Student: The target is an iron chaperone from Bifidobacterium tsurumiense, and the binder is an antibody Fv.

Target: MTENAVDAKLIEEYIAEQPEERQAILRKVHETIDAAIGQYTATMAYGMPTYRGRRNIIHFASQKHLLGIYPGSQAIVQFAEELKPYKTSKGAIQFPFDKPIPYELIGRIAKWGYGQQS

Starting design: VH: EVQLQQSGTVLARPGASVKMSCKASGYTFTSRAMHWVKQRPGQGLEWIGTIYTKFGITSYNQKFKGKAKLTAVTSASTAYMEVSSLTNEDSAVYYCTRLAGSFYSTESYWGQGTSVTVSS VL: DVLMTQTPLSLPVSLGDQASISCRSSQSLDPELVKMVLEWYLQKPGQSPKLLIYKASNRASGVPDRFSGSGSGTDFTLKISRVEAEDLGVYYCFQAGEVYTFGGGTKLEIK

Structure prediction before any mutation:
Amino acid sequence: MTENAVDAKLIEEYIAEQPEERQAILRKVHETIDAAIGQYTATMAYGMPTYRGRRNIIHFASQKHLLGIYPGSQAIVQFAEELKPYKTSKGAIQFPFDKPIPYELIGRIAKWGYGQQS
Amino acid sequence: EVQLQQSGTVLARPGASVKMSCKASGYTFTSRAMHWVKQRPGQGLEWIGTIYTKFGITSYNQKFKGKAKLTAVTSASTAYMEVSSLTNEDSAVYYCTRLAGSFYSTESYWGQGTSVTVSS
Amino acid sequence: DVLMTQTPLSLPVSLGDQASISCRSSQSLDPELVKMVLEWYLQKPGQSPKLLIYKASNRASGVPDRFSGSGSGTDFTLKISRVEAEDLGVYYCFQAGEVYTFGGGTKLEIK
């Protein structure tokens, strides 16, 4: 496990590794998740920024043409109606970069996930 | 062209320490993490740890905590690994690498390896 | 610790044969996450490892189409449709999960 990397600056380093045109979106994703959840440890799991409470709450990843959000399967089920416009899998949501990123929805998903652990 | 140039072969005695280097070129050193990998003779690859070079944040395989120390000097585009309290088990080739860990990247780059031999 | 178990450890073949190498992760995690960070490497004698497959099934630049990766969940396979001499060496699967783990290796060698 990449457990000894608990510094929040890990997420900043990840974002800095991404193409310049992605960085503003990714920074706002981070700010949204950070504001939506309480205490967490920042880590890198699966090569992705990871917000961990008692368990991993949510991850995000910059892909070539889409933002991946990984809130776990129960969050996908919980938000199924609102996620209908987007491509999803068991534990992943795909937000194309060429369409508006629904930051408010991402924040609610993160907040819900955080609440499931308290 | 991305290159990772590692320091030369080391012969060391048990109980000593060795510090090896990995000089990066062909990309912005602080834009990517650097990983270190161990390979004992005739054996497989084992991840030692990662240094996130912009702020010097490190993450270690639990097996190597206290054994390996990762650092970087950003002005020289160089990462370092120090292996301490050497034993025969530390005899290996050590690689630095930029693994393909980014979802937008399809490339990995490896140094040529630094051979360390520990003998009495 | 996370284990990546490769089988077989040694795979003797004749040139032109099909070869199949298996890799299993001990972590039972979301299949989409494991798949996104599952890679295959080839290390030829005296050389550093080289990336063959990323995200379980995508060939890296310059890798011939006789190499294919597949799998889901925790079980993954690398196939070589027609082995050539340049394919000989040791193959490693790799997972960048919560820790970074290589499989134990599979030596592809001539019978």

Where is the site?

Tutor: It spans a target helix bearing K9, L10, E13 and E17, and strands and loops around Y46. Binder residues carry HC or LC for heavy or light chain, numbered sequentially along each; unprefixed residues are the target's. CDR-H2 lies against the helix, HC F103 rests on M48 and A61, and the light chain surrounds Y46. All structures and binding changes here come from computational prediction, not laboratory measurement.

Student: How does the first trial, HC R32T/Y52I/F103I, fare?

Tutor: It is predicted to weaken binding greatly. Originally HC R32 touches E17, HC Y52 covers L10 and M44, and HC F103 lies across M48, A61, S62 and Q63. Losing two aromatic rings may remove important packing, but the variant cannot be placed reliably.

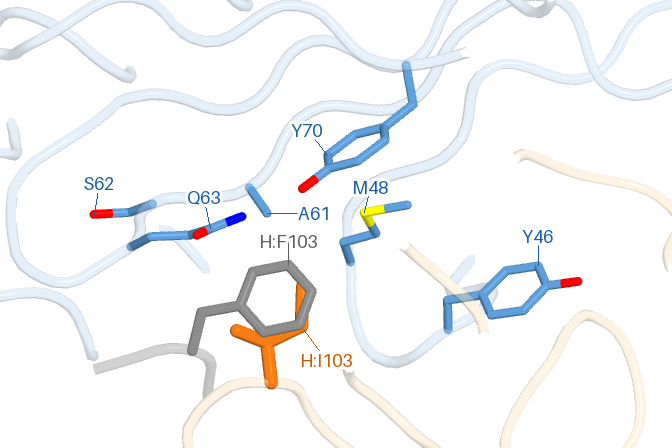
HC F103I near target M48, A61 and Q63, with the old side chain gray, the new orange and target residues blue. Here and below, any dashes link polar atoms that lie close in one sampled model; some don't hold up in repeat predictions, and the text doesn't count them.

Student: What about HC S102F with LC L33W?

Tutor: Predicted binding is essentially unchanged. HC F102 reaches G47 and LC W33 adds H59, while LC D30 loses its hydrogen bond to the G91 backbone. The larger rings seem to fit without net benefit.

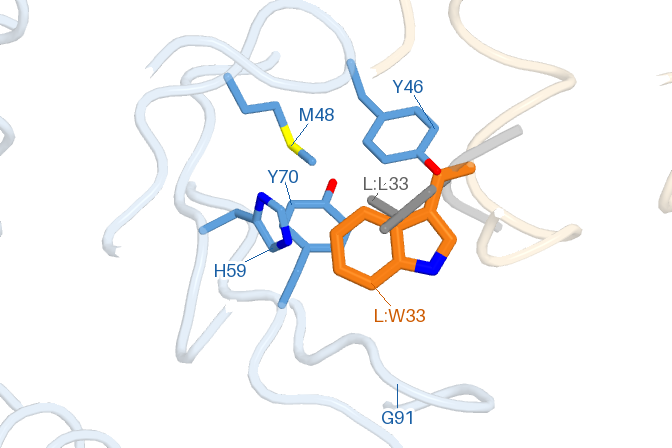
LC L33W among target Y46, M48, H59 and Y70.

Student: And HC I57K/S59Y with LC E98Y?

Tutor: That ranks lower. HC Y59 meets L10 and LC Y98 adds a hydrogen bond to R52, but HC K57 gives up isoleucine's packing against K9 and L10. A positive charge may suit that spot poorly, though no edit is isolated.

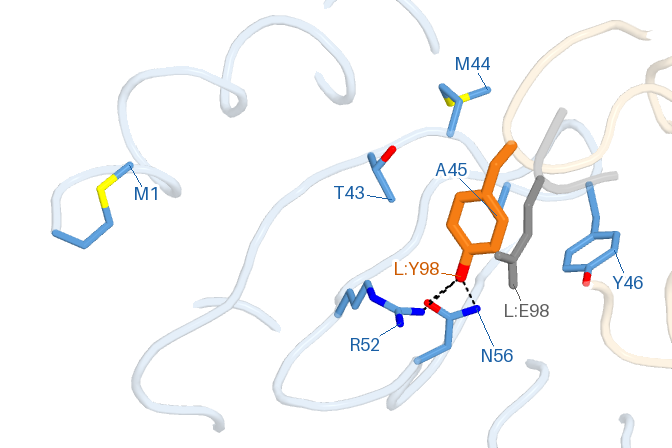
LC E98Y near target A45, R52 and N56.

Student: What comes of HC A33L/F55L with LC A96S?

Tutor: Predicted affinity stays about level. The pose shifts: HC L55 loses contact with E12, and LC S96 lacks alanine's backbone hydrogen bond with Y46. A new salt bridge between HC K54 and E13 may help compensate.

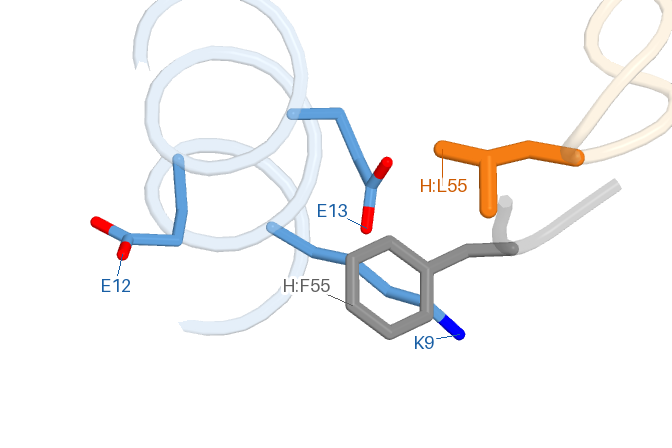
HC F55L beside target K9, E12 and E13.

Student: How about HC R32Y with LC L29F?

Tutor: It ranks about the same. The new rings only graze E17 and Y46, respectively, where their predecessors pack. Meanwhile LC D30 switches its hydrogen bond from G91 to N56.

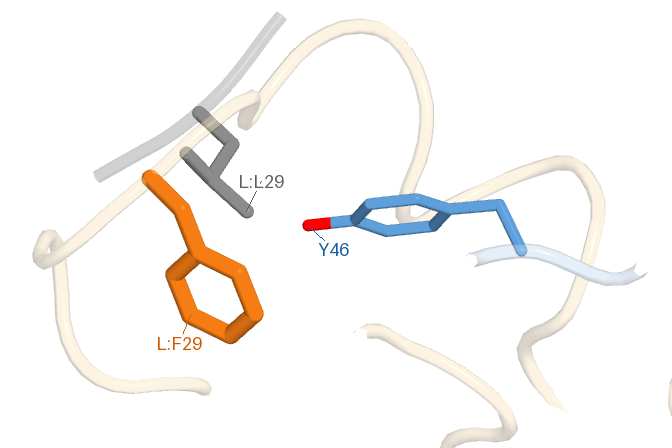
LC L29F beside target Y46, with the old binder laid onto the new pose.

Student: What does HC A33I/G56D do?

Tutor: Predicted binding is sharply reduced. Beforehand, HC A33 just brushes E17 and HC G56 has no lasting contact. These loops may need a small residue to keep their shape, but there is no dependable pose to show it.

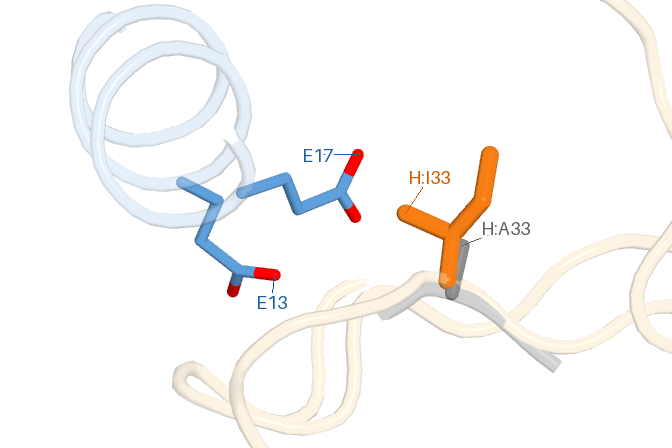
HC A33I near target E13 and E17, with the variant laid onto the earlier pose.

Student: And LC D30E alone?

Tutor: It is predicted to strengthen binding and becomes the best design so far, replacing the start. Aspartate bonds to the G91 backbone, whereas glutamate hydrogen-bonds to both N56 and H59. The charge is identical, so the extra carbon's reach probably matters. HC F103 also gains contact with Y70.

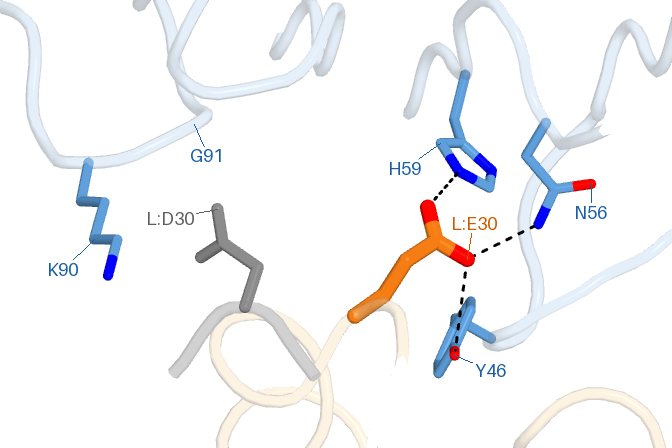
LC D30E with target N56, H59 and G91.

Student: On that design, what does LC L33I/V37I/G97D give?

Tutor: Much lower predicted affinity. LC I33 loses M48 and H59, LC I37 still meets Y46, and LC D97 touches Y46 without glycine's backbone hydrogen bond. CDR-H2 also loses helix contacts, so the damage may be widespread.

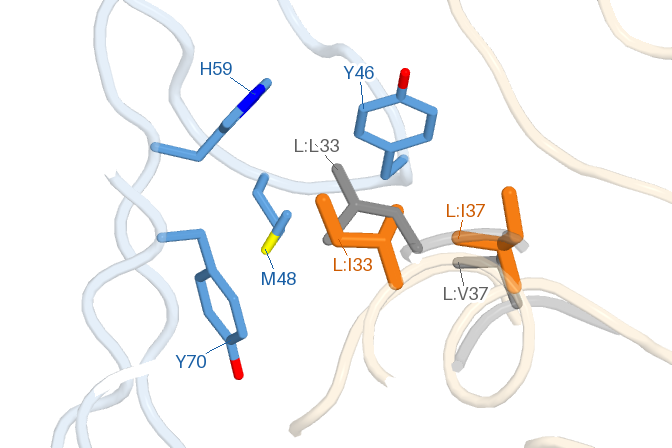
LC L33I/V37I around target Y46, M48, H59 and Y70.

Student: What happens with HC Y52V/T58W?

Tutor: It ranks far lower, with no trustworthy pose. HC Y52 spans L10, E13 and M44, which valine is probably too short to do. HC T58 has no stable contact, but a bulky tryptophan there could also be responsible.

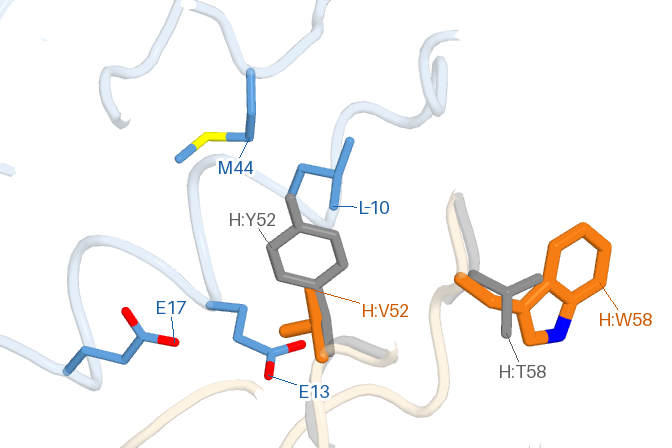
HC Y52V/T58W near target L10, E13 and M44, with the variant laid onto the earlier pose.

Student: And HC K54R with LC L38F?

Tutor: Predicted binding is improved, and both edits carry forward. HC R54 keeps the backbone hydrogen bond to E13 and extends its packing to A16. LC position 38 stays off the target with either residue. Arginine's broader contact is the visible explanation, though LC F38 could act indirectly.

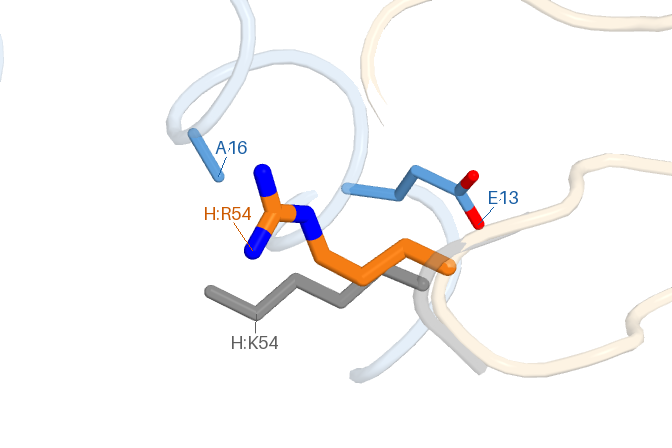
HC K54R beside target E13 and A16.

Student: How does HC I57W do?

Tutor: It is predicted to weaken binding severely. Isoleucine lies against K9 and L10; tryptophan retains only L10, and HC Y104 loses a hydrogen bond to Q18. The ring is probably too large for this spot on the helix.

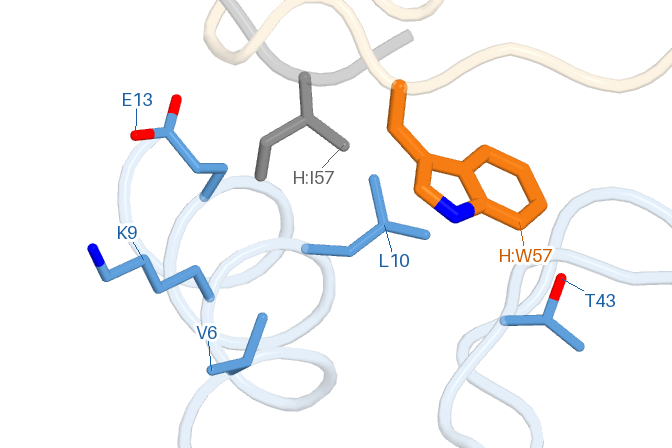
HC I57W near target K9, L10 and E13.

Student: What about the reversal, LC E30D?

Tutor: Predicted affinity is lower, so glutamate stays. Aspartate loses the hydrogen bonds to N56 and H59 and the packing against Y46, supporting the idea that length matters here.

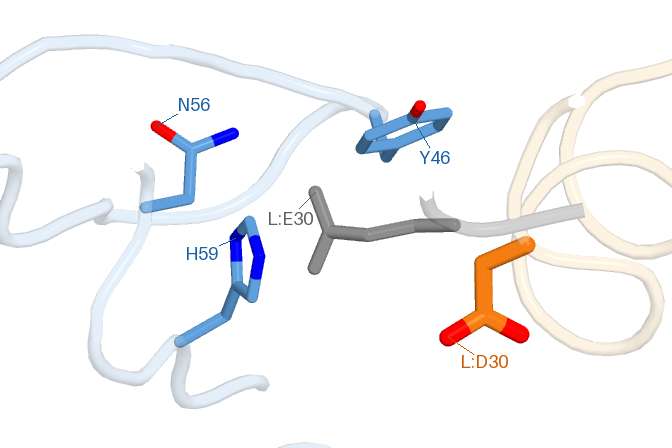
LC E30D with target Y46, N56 and H59.

Student: And HC I57L with LC G97T?

Tutor: The ranking hardly moves, and neither edit is kept. Leucine preserves contact with K9 and L10, and LC T97 retains the backbone bond with Y46 while adding packing. HC F103, however, loses A61 and Q63.

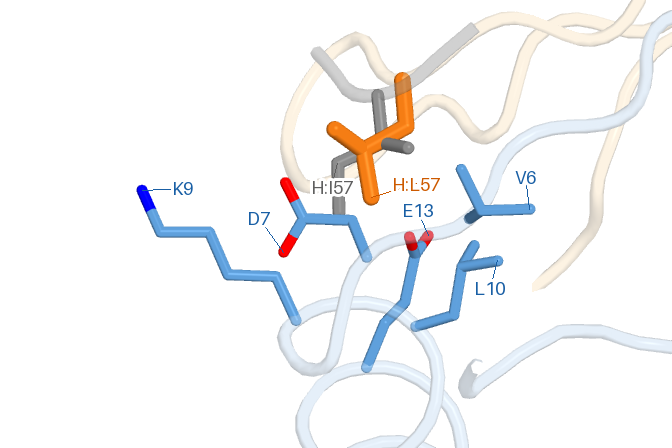
HC I57L beside target K9 and L10.

Student: What does HC A33S do?

Tutor: It leaves predicted binding about the same and is not adopted. Serine, like alanine, only skims E17, so this small swap seems to matter little.

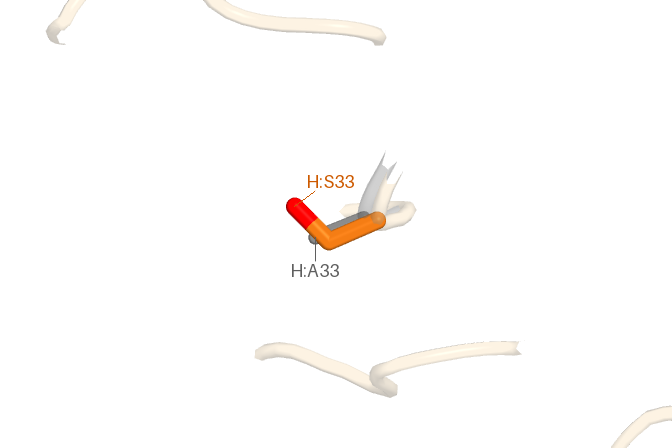
HC A33S, with no target residue close enough to draw.

Student: How about HC S31A/Y52F/I57V?

Tutor: Predicted binding is reduced. HC position 31 remains marginal and HC F52 keeps tyrosine's partners, but HC V57 scarcely reaches K9 and L10, and HC T53 loses its backbone bond to E13. The shorter valine is a plausible cause, though it is not tested alone.

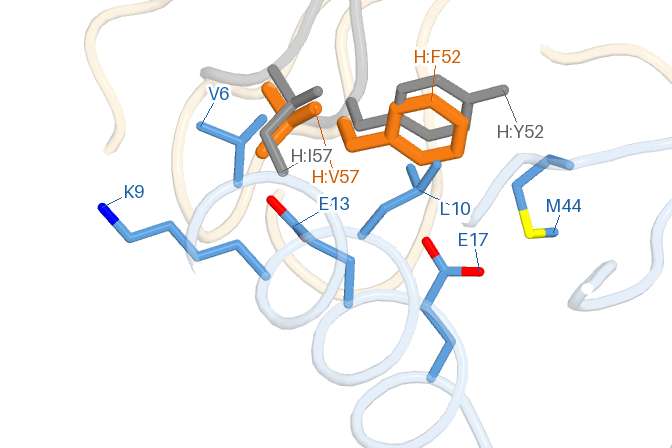
HC Y52F/I57V near target K9, L10, E13 and M44.

Student: And HC I57L/S102P/Y104R?

Tutor: This ranks higher and becomes the best design so far. HC L57 holds K9 and L10, and HC P102 settles against G47, which serine only grazes. HC R104 trades tyrosine's contacts with Q18 for a salt bridge to E17. This trial cannot separate their contributions.

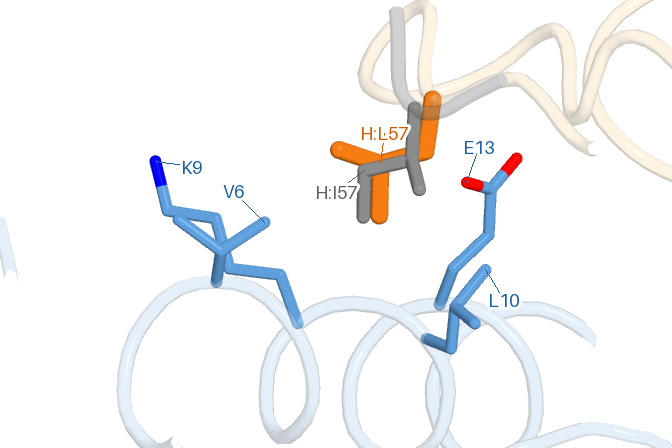
HC I57L near target V6, K9, L10 and E13.

Student: What does reverting with HC R104Y show?

Tutor: Predicted affinity is practically unchanged, and arginine stays. Tyrosine replaces the salt bridge with hydrogen bonds to E17 and Q18, so the charge seems dispensable. Since HC I57L also appears in a neutral trial, HC P102 may explain the preceding gain, perhaps by stiffening the loop, but it is never isolated.

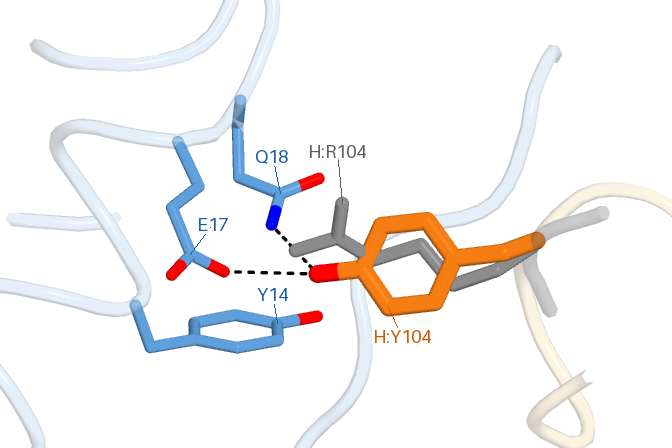
HC R104Y near target Y14, E17 and Q18.

Student: Which design is best overall?

Tutor: The one carrying HC K54R/I57L/S102P/Y104R and LC D30E/L38F. It ranks far higher than the start, and its interface is predicted with confidence.

Final design: VH: EVQLQQSGTVLARPGASVKMSCKASGYTFTSRAMHWVKQRPGQGLEWIGTIYTRFGLTSYNQKFKGKAKLTAVTSASTAYMEVSSLTNEDSAVYYCTRLAGPFRSTESYWGQGTSVTVSS VL: DVLMTQTPLSLPVSLGDQASISCRSSQSLEPELVKMVFEWYLQKPGQSPKLLIYKASNRASGVPDRFSGSGSGTDFTLKISRVEAEDLGVYYCFQAGEVYTFGGGTKLEIK

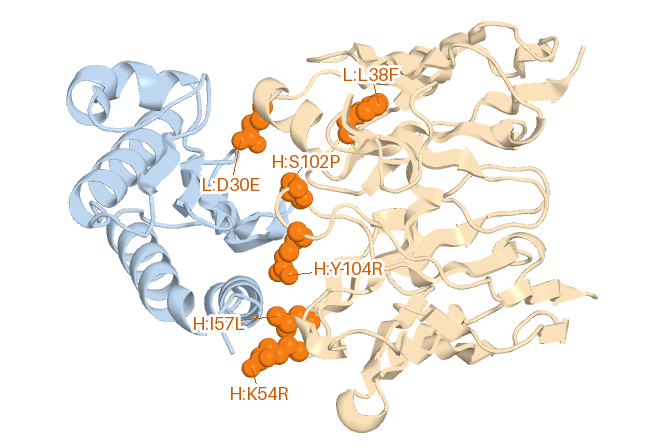
The final complex, with the target pale blue, the binder pale orange and side chains that differ from the start as orange spheres.

Student: So what does this target want from a binder?

Tutor: The predictions most clearly favor glutamate at LC 30, long enough to reach N56 and H59. Around Y46, they favor hydrophobic packing from LC L33 and LC V37, with backbone hydrogen bonds from CDR-L3. Along the helix, they favor isoleucine or leucine at HC 57, with arginine or tyrosine at HC 104 bonding to E17.

Combined edits suggest, less firmly, aromatic rings at HC 52 and HC 103 against the hydrophobic patches around M44 and M48, arginine at HC 54 and proline at HC 102. Avoid tryptophan at HC 57 and aspartate at LC 30, and be wary of lysine or valine at HC 57, aspartate in place of HC G56 or LC G97, and any edit that strips those aromatic rings.